The starting design is a nanobody directed at an acyl-CoA thioesterase from Eubacteriales. It lays its CDR3 loop alongside a strand near the target's N-terminus, while its own N-terminus and CDR1 meet a neighbouring helix. All structures and outcomes here are computed, and none has been measured.

Target sequence: MNFVYERKINYYETDKMGIVHHSNYIRFLEEARAYWLESIGLSMQELERRGYTIPTLEVRIKYKRHVTCGDIITIRPAVTEYNGLRITVCYEVLNKANASTVIEAMTKHCFTSDKLKPINMKKHDMEIYQKFEDLFSLAKNSEEKWTKFAQ

Starting nanobody: EVKLVESGGGLVQPGGSLRLSCAASGFTYPITEMAWYRQTPGKQRDLVADIDSGGSTNYGDSVKGRFTISRDNTKNTVYLQMNSLKPEDTAVYYCTAKVLVRADQDISIYSWGQGTQVTVSS

Backbone model:
Amino acid sequence: MNFVYERKINYYETDKMGIVHHSNYIRFLEEARAYWLESIGLSMQELERRGYTIPTLEVRIKYKRHVTCGDIITIRPAVTEYNGLRITVCYEVLNKANASTVIEAMTKHCFTSDKLKPINMKKHDMEIYQKFEDLFSLAKNSEEKWTKFAQ
Amino acid sequence: EVKLVESGGGLVQPGGSLRLSCAASGFTYPITEMAWYRQTPGKQRDLVADIDSGGSTNYGDSVKGRFTISRDNTKNTVYLQMNSLKPEDTAVYYCTAKVLVRADQDISIYSWGQGTQVTVSS
């Protein structure tokens, strides 16, 4: 499925230099991921209702270009690794005005119960497992190249 | 679940017409704009036409006067009437929907369909 998250940069998200504080990008990635999952029926509220959480294990960001208050960024997520226990999401983050890369980003997550016990979604919930597998297949079948991050 | 389903693509001779349809379902936020984009292999997606909820339209320069976008807000369906088709119009046509999820922070989501092939050849 093709999904794009678009948001305007607010003044309070910038630092003294007038550019987005590097830490706020992590929040923007979470926003995009949350709305993306909501669009396939897996809002955070729905996952909690079913007794699941998806904690973040790792965030990696390469900072390429600055954006400032009033700029618009677009975020396009993709599942680049998936096996029902762990999931890796990569993000294309562009300045809408000129399509230039703002950051290159990746997050890694695992699937847990509401008591933070690791679970295998293929065994616990085939519906949810399949939804993420479909996202993974979509990214795998595209000709897009995603940033590789060293382990 | 959010779905955008395009239909109406196909093979047509130059000078012919096609009507594309795109039905939107599963949206929990108001759709503020629907649009058609097209893409040929190796090129960026180009705006063909867009229409907002109030009926205001915008067209790409290469299709003005030949294509007409319309919208049925009660069915969340957008249409693209394509007349006087040219070989240059050959592309995959994608339906898009823009929803405003946080108006107070100017936050939007764009969803895209899987596309429908239009081929114009003699």

Residues are numbered sequentially along each chain, without an antibody numbering scheme. Binder Ser108, Tyr110 and Trp112 form backbone hydrogen bonds with target Glu6, Val4 and Asn2, respectively. Binder Val2 bonds to the backbone of target Ser39, and binder Glu1 makes a salt bridge with target Lys131. Each step changes the parent, meaning the best design so far.

## Step 1: R102M

Problem: Binder Arg102, in CDR3, only grazes target Tyr35. Is R102M predicted to improve on the parent?

Solution: No, it is a step backward, and the variant cannot be placed reliably on the target. So faint an original contact does not explain the loss.

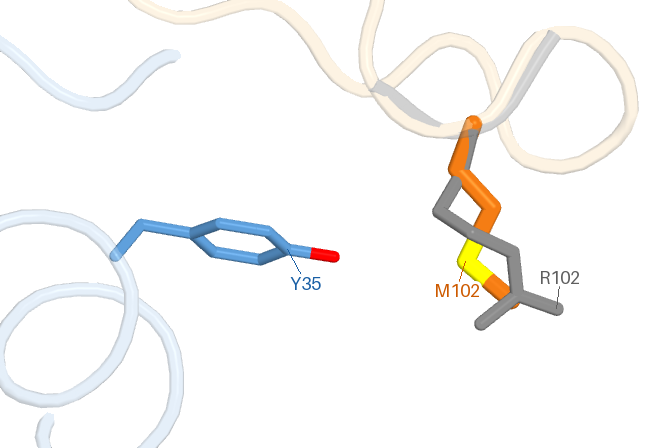
R102M beside target Tyr35, with the old side chain gray, the new one orange and the target blue. Throughout, dashed lines are the polar contacts of just the one model drawn; some don't hold up in repeat predictions, and the text doesn't count them.

## Step 2: Y29F and Y110K

Problem: In CDR1, binder Tyr29 hydrogen-bonds to target Glu38. In CDR3, Tyr110 hydrogen-bonds to target Glu6 and Lys96. Which way does predicted binding move with Y29F plus Y110K?

Solution: Downward, with no dependable bound structure. Both changes remove a hydroxyl, and the new lysine might be repelled by target Lys96, but their effects cannot be separated.

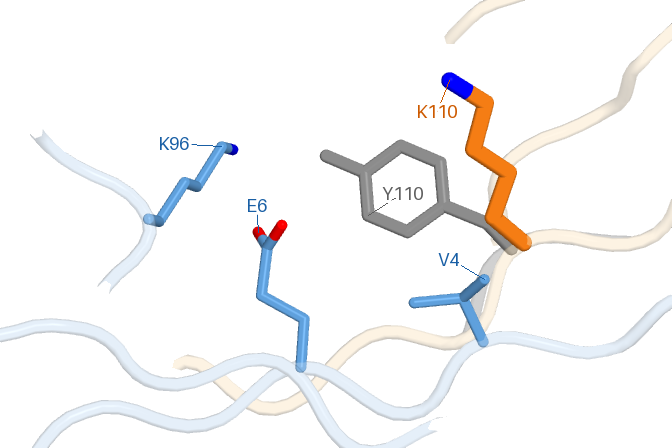
Y110K with target Val4, Glu6 and Lys96.

## Step 3: T28D and I107L

Problem: Binder Thr28, in CDR1, brushes target Glu38, while Ile107, in CDR3, rests against target Tyr5 and Arg7. How do T28D and I107L rate together?

Solution: Most likely harmful, and the modelled placement becomes uncertain. An aspartate near target Glu38 could be repelled, or leucine's different branching could fit poorly.

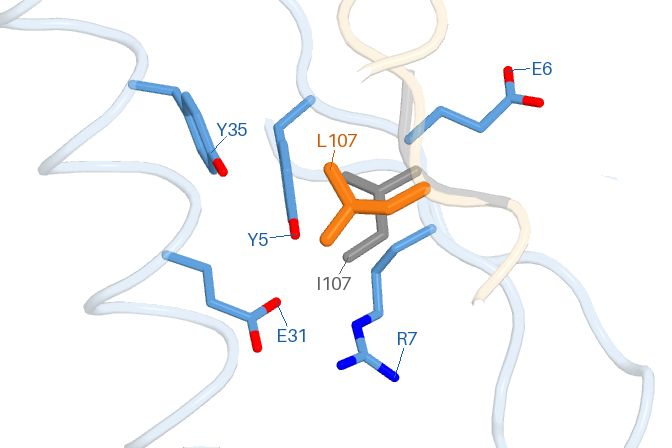
I107L among target Tyr5, Arg7, Glu31 and Tyr35.

## Step 4: Q105F

Problem: Binder Gln105, in CDR3, lies just within reach of target Arg7, Lys8, Asn10 and Tyr12. Is Q105F expected to beat the parent?

Solution: No, it ranks lower and finds no convincing position. This largely polar patch may be a poor home for a hydrophobic ring.

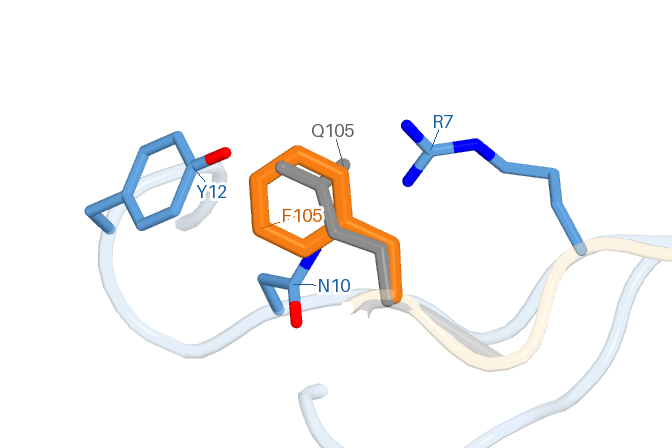
Q105F near target Arg7, Asn10 and Tyr12.

## Step 5: V101L

Problem: Binder Val101, in CDR3, sits against Tyr35 on the target helix. Where does V101L take predicted binding?

Solution: Downward, leaving the binding mode unclear. Leucine is also hydrophobic but reaches further, so space here may be tight.

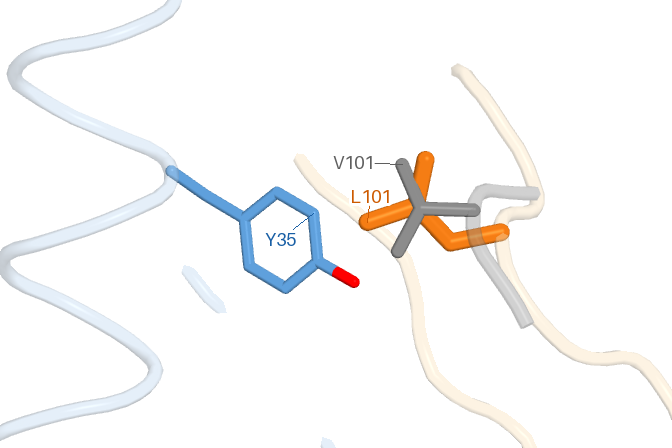
V101L next to target Tyr35.

## Step 6: Y29S

Problem: Binder Tyr29 both leans on target Glu38 and hydrogen-bonds to it. How does Y29S rate?

Solution: Probably harmful, with no trustworthy complex predicted. Serine keeps a hydroxyl, but presumably lacks the reach and contact surface that the ring provides.

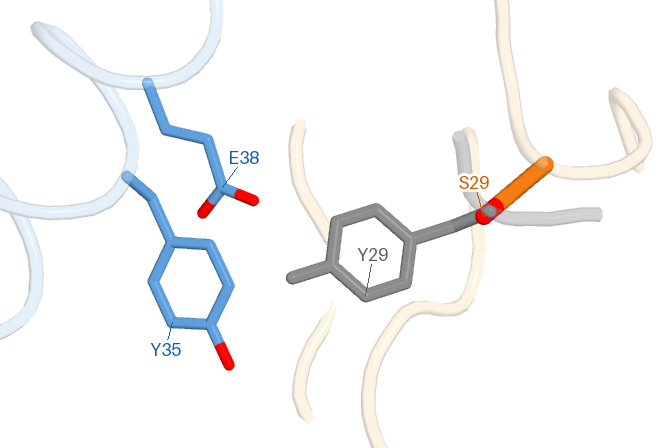
Y29S with target Tyr35 and Glu38.

## Step 7: D106T

Problem: Binder Asp106, in CDR3, lies against target Lys8. Is D106T a predicted improvement?

Solution: No, it is roughly equal, so the starting design remains the parent. Threonine keeps the contact. Aspartate makes no salt bridge in this parent, which may be why its charge is dispensable.

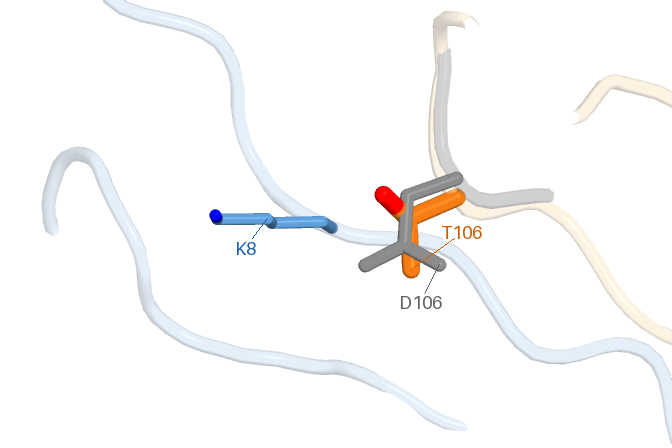
D106T beside target Lys8.

## Step 8: I109F

Problem: Binder Ile109, in CDR3, nestles among target Phe3, Tyr5 and Tyr35. Which direction does predicted binding move with I109F?

Solution: Upward, and this variant becomes the parent. Phe109 contacts target Phe3 and Tyr35, and a ring plausibly suits these aromatic neighbours. Elsewhere, binder Asp106 gains a salt bridge to target Lys8, binder Ile107 loses touch with target Arg7, and binder Tyr110 loses its hydrogen bond to target Glu6.

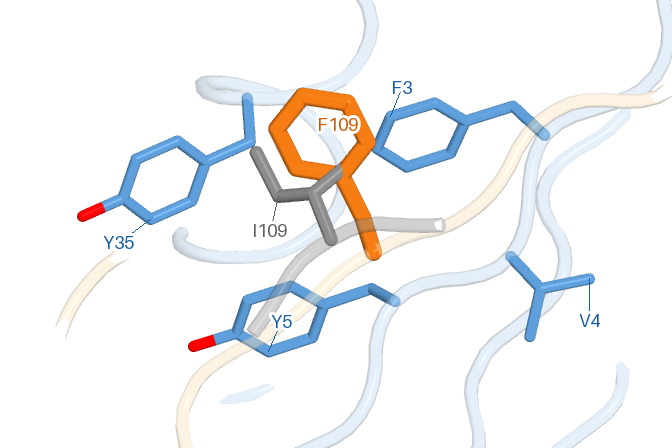
I109F among target Phe3, Val4, Tyr5 and Tyr35.

## Step 9: D106W

Problem: Binder Asp106 now pairs its charge with target Lys8. How does D106W rate?

Solution: Harmful, according to the prediction. Tryptophan touches target Lys8 and reaches Ile72, but the added surface apparently fails to make up for the lost salt bridge.

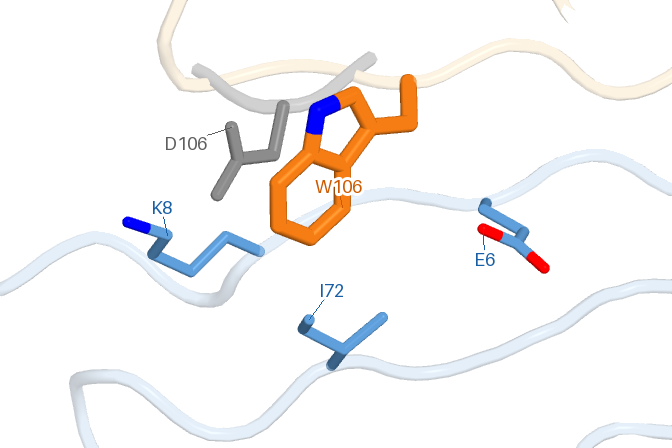
D106W with target Glu6, Lys8 and Ile72.

## Step 10: I107H

Problem: Binder Ile107 now rests on target Tyr5. Is I107H predicted to outdo the parent?

Solution: No, they are about level, and the change is not kept. Histidine hydrogen-bonds to target Tyr5 and Arg7. Binder Phe109 reaches target Ser39 and binder Tyr110 regains its bond to target Glu6, but the salt bridge to target Lys8 disappears. Gains and losses may cancel.

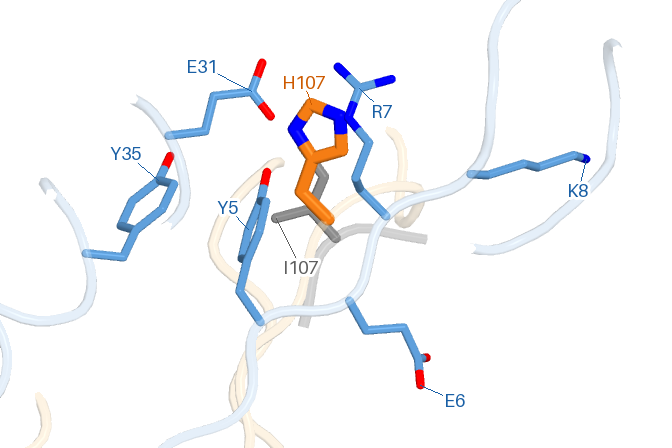
I107H near target Tyr5, Glu6, Arg7 and Lys8.

## Step 11: K98I

Problem: Binder Lys98, at the base of CDR3, forms a salt bridge with target Glu6 while lying near the like-charged target Lys96. Which way does K98I move predicted binding?

Solution: Sharply downward, and no clear docking emerges. The salt bridge seems to be worth much more than any relief from repulsion.

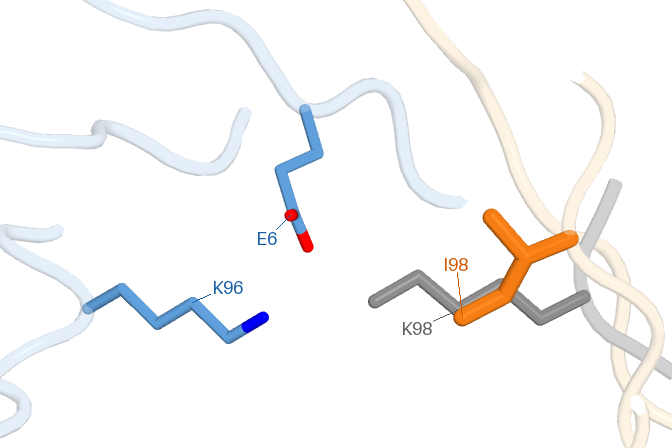
K98I with target Glu6 and Lys96.

## Step 12: D106E and Y110T

Problem: Binder Asp106 pairs with target Lys8. Binder Tyr110 lies across target Val4 and Glu6, bonding to the backbone of Val4. How do D106E and Y110T rate together?

Solution: Beneficial in the prediction, and both are carried forward. Glutamate preserves the salt bridge, while threonine keeps the backbone bond and gives up the ring's packing. Glutamate's reach or threonine's preference for strands could help, but neither is tested alone.

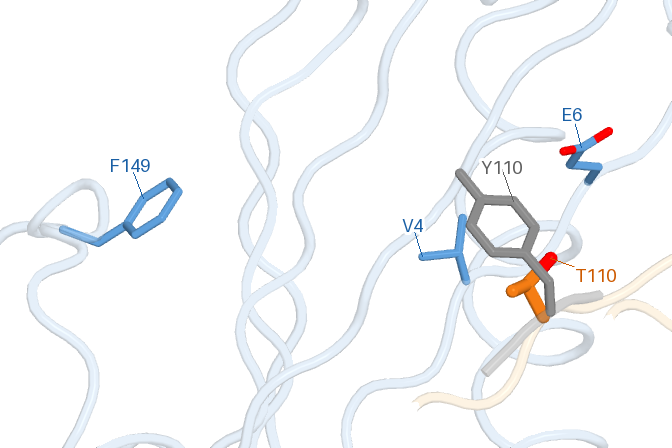
Y110T with target Val4, Glu6 and Phe149.

## Step 13: S108I

Problem: Binder Ser108 bonds backbone to backbone with target Glu6. Is S108I expected to be an improvement?

Solution: No, it is a large step backward, with no reliable placement. Isoleucine could in principle make the same backbone bond, so its bulk may be keeping the strands apart.

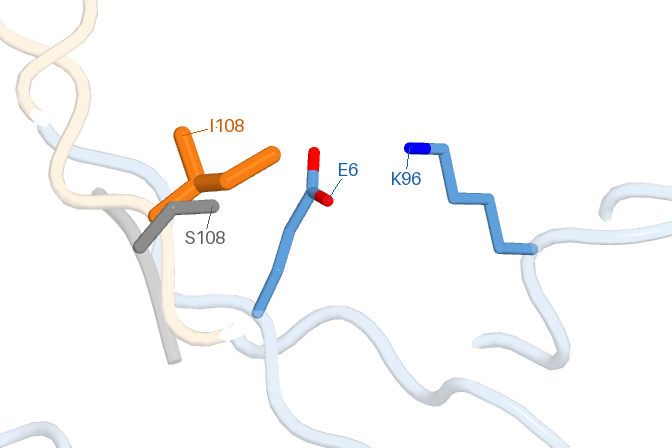
S108I, laid onto the parent's pose, near target Glu6 and Lys96.

## Step 14: E106V and F109L

Problem: Binder Glu106 has a salt bridge to target Lys8, and binder Phe109 presses against target Phe3 and Tyr35. Where does predicted binding go with E106V plus F109L?

Solution: Steeply down, and the arrangement of the complex becomes doubtful. A charge pair and an aromatic ring vanish together, so either or both could be responsible.

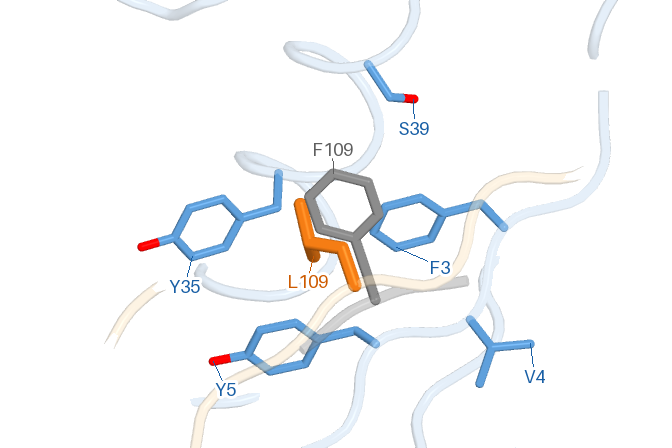
F109L among target Phe3, Tyr5, Tyr35 and Ser39.

## Step 15: Q105L and F109I

Problem: In this parent, binder Gln105 has a backbone hydrogen bond with target Lys8, and binder Phe109 meets target Phe3 and Tyr35. How do Q105L and F109I rate?

Solution: Most likely harmful to modelled binding. Leu105 loses the backbone bond and only skims target Lys8 and Asn10, while Ile109 keeps the ring's partners. Step 8 suggests that isoleucine accounts for some of the loss, though this pair cannot show how much.

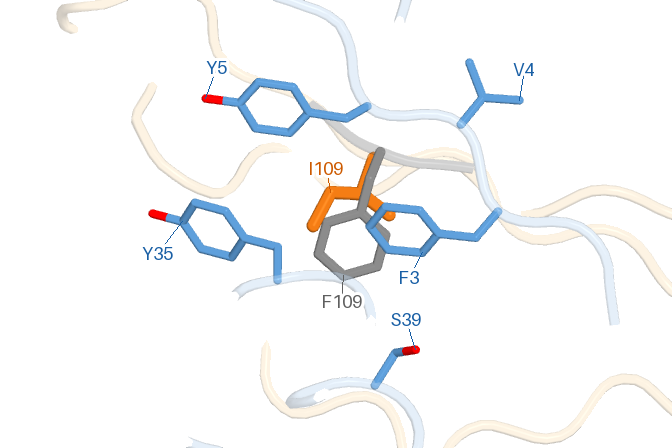
F109I among target Phe3, Tyr5, Tyr35 and Ser39.

## Step 16: K98H

Problem: Binder Lys98 still pairs with target Glu6, close to target Lys96. Is K98H predicted to improve on the parent?

Solution: No, it falls far behind. Histidine hardly reaches target Glu6, and binder Phe109 loses contact with target Tyr35. Being shorter and mostly uncharged, histidine probably cannot replace the salt bridge any more than isoleucine can.

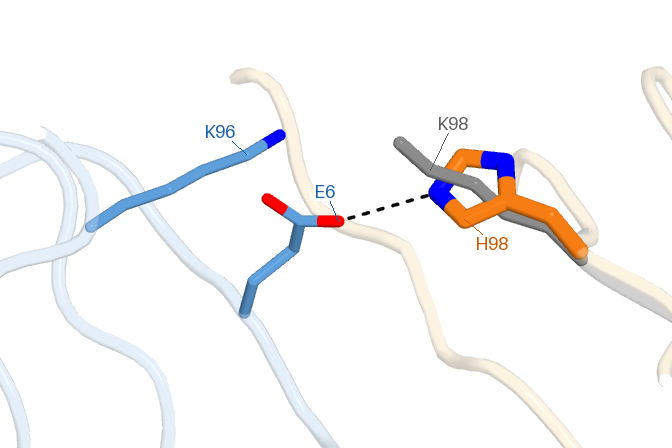
K98H with target Glu6 and Lys96.

## Step 17: I107T and S108E

Problem: Binder Ile107 touches target Tyr5, and binder Ser108 pairs with the backbone of target Glu6. Which direction does predicted binding take with I107T plus S108E?

Solution: Far downward, with no well-defined bound position. Glutamate may crowd the strand or repel target Glu6, although threonine's smaller hydrophobic surface could also contribute.

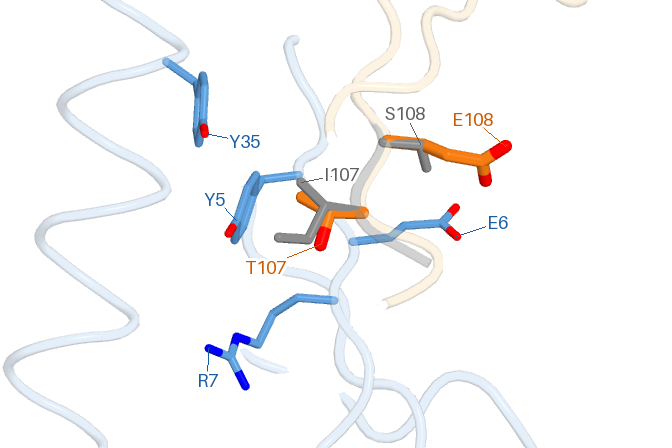
S108E and I107T with target Tyr5, Glu6, Arg7 and Tyr35.

## Step 18: I107R

Problem: Binder Ile107 offers target Tyr5 a purely hydrophobic side chain. How does I107R rate?

Solution: Beneficial, by prediction, and the change is kept. Arginine lies against target Tyr5 and Arg7 and forms a salt bridge with Glu31 on the target helix. Binder Phe109 also gains contact with target Tyr5 and Ser39. These gains appear to outweigh the nearby like charge of target Arg7.

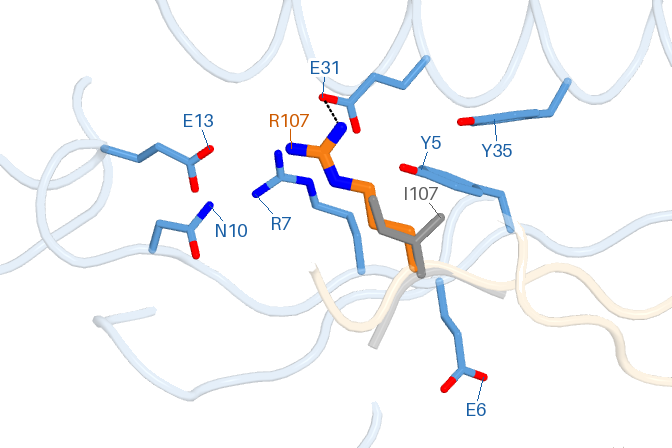
I107R among target Tyr5, Arg7, Glu31 and Tyr35.

## What this target wants

The best design of the series carries D106E, I107R, I109F and Y110T. It ranks far above the start, and its interface is predicted with moderate confidence.

Final nanobody: EVKLVESGGGLVQPGGSLRLSCAASGFTYPITEMAWYRQTPGKQRDLVADIDSGGSTNYGDSVKGRFTISRDNTKNTVYLQMNSLKPEDTAVYYCTAKVLVRADQERSFTSWGQGTQVTVSS

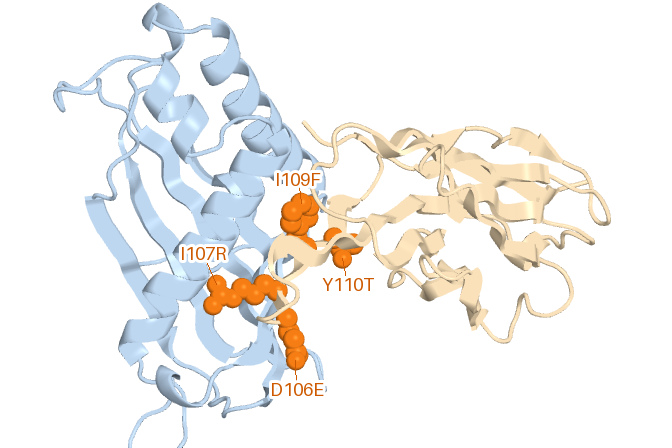
The whole final complex, with the target pale blue, the binder pale orange and the side chains that differ from the start as orange spheres.

The predictions favor a binder that pairs with the target's strand through the backbones of positions 108, 110 and 112. Small serine is preferred at 108, while threonine serves at 110, at least alongside Glu106. Among side chains, they favor lysine at 98 for target Glu6, arginine at 107 to reach target Glu31, and phenylalanine at 109 for the aromatic patch of target Phe3, Tyr5 and Tyr35. An acidic residue at 106 suits target Lys8, although the final model shows contact there without a salt bridge.

Around this core, the predictions favor keeping binder Tyr29, Val101, Arg102 and Gln105. They argue against removing the charge at 98, adding bulk at 108, or putting large hydrophobic side chains at 105 and 106.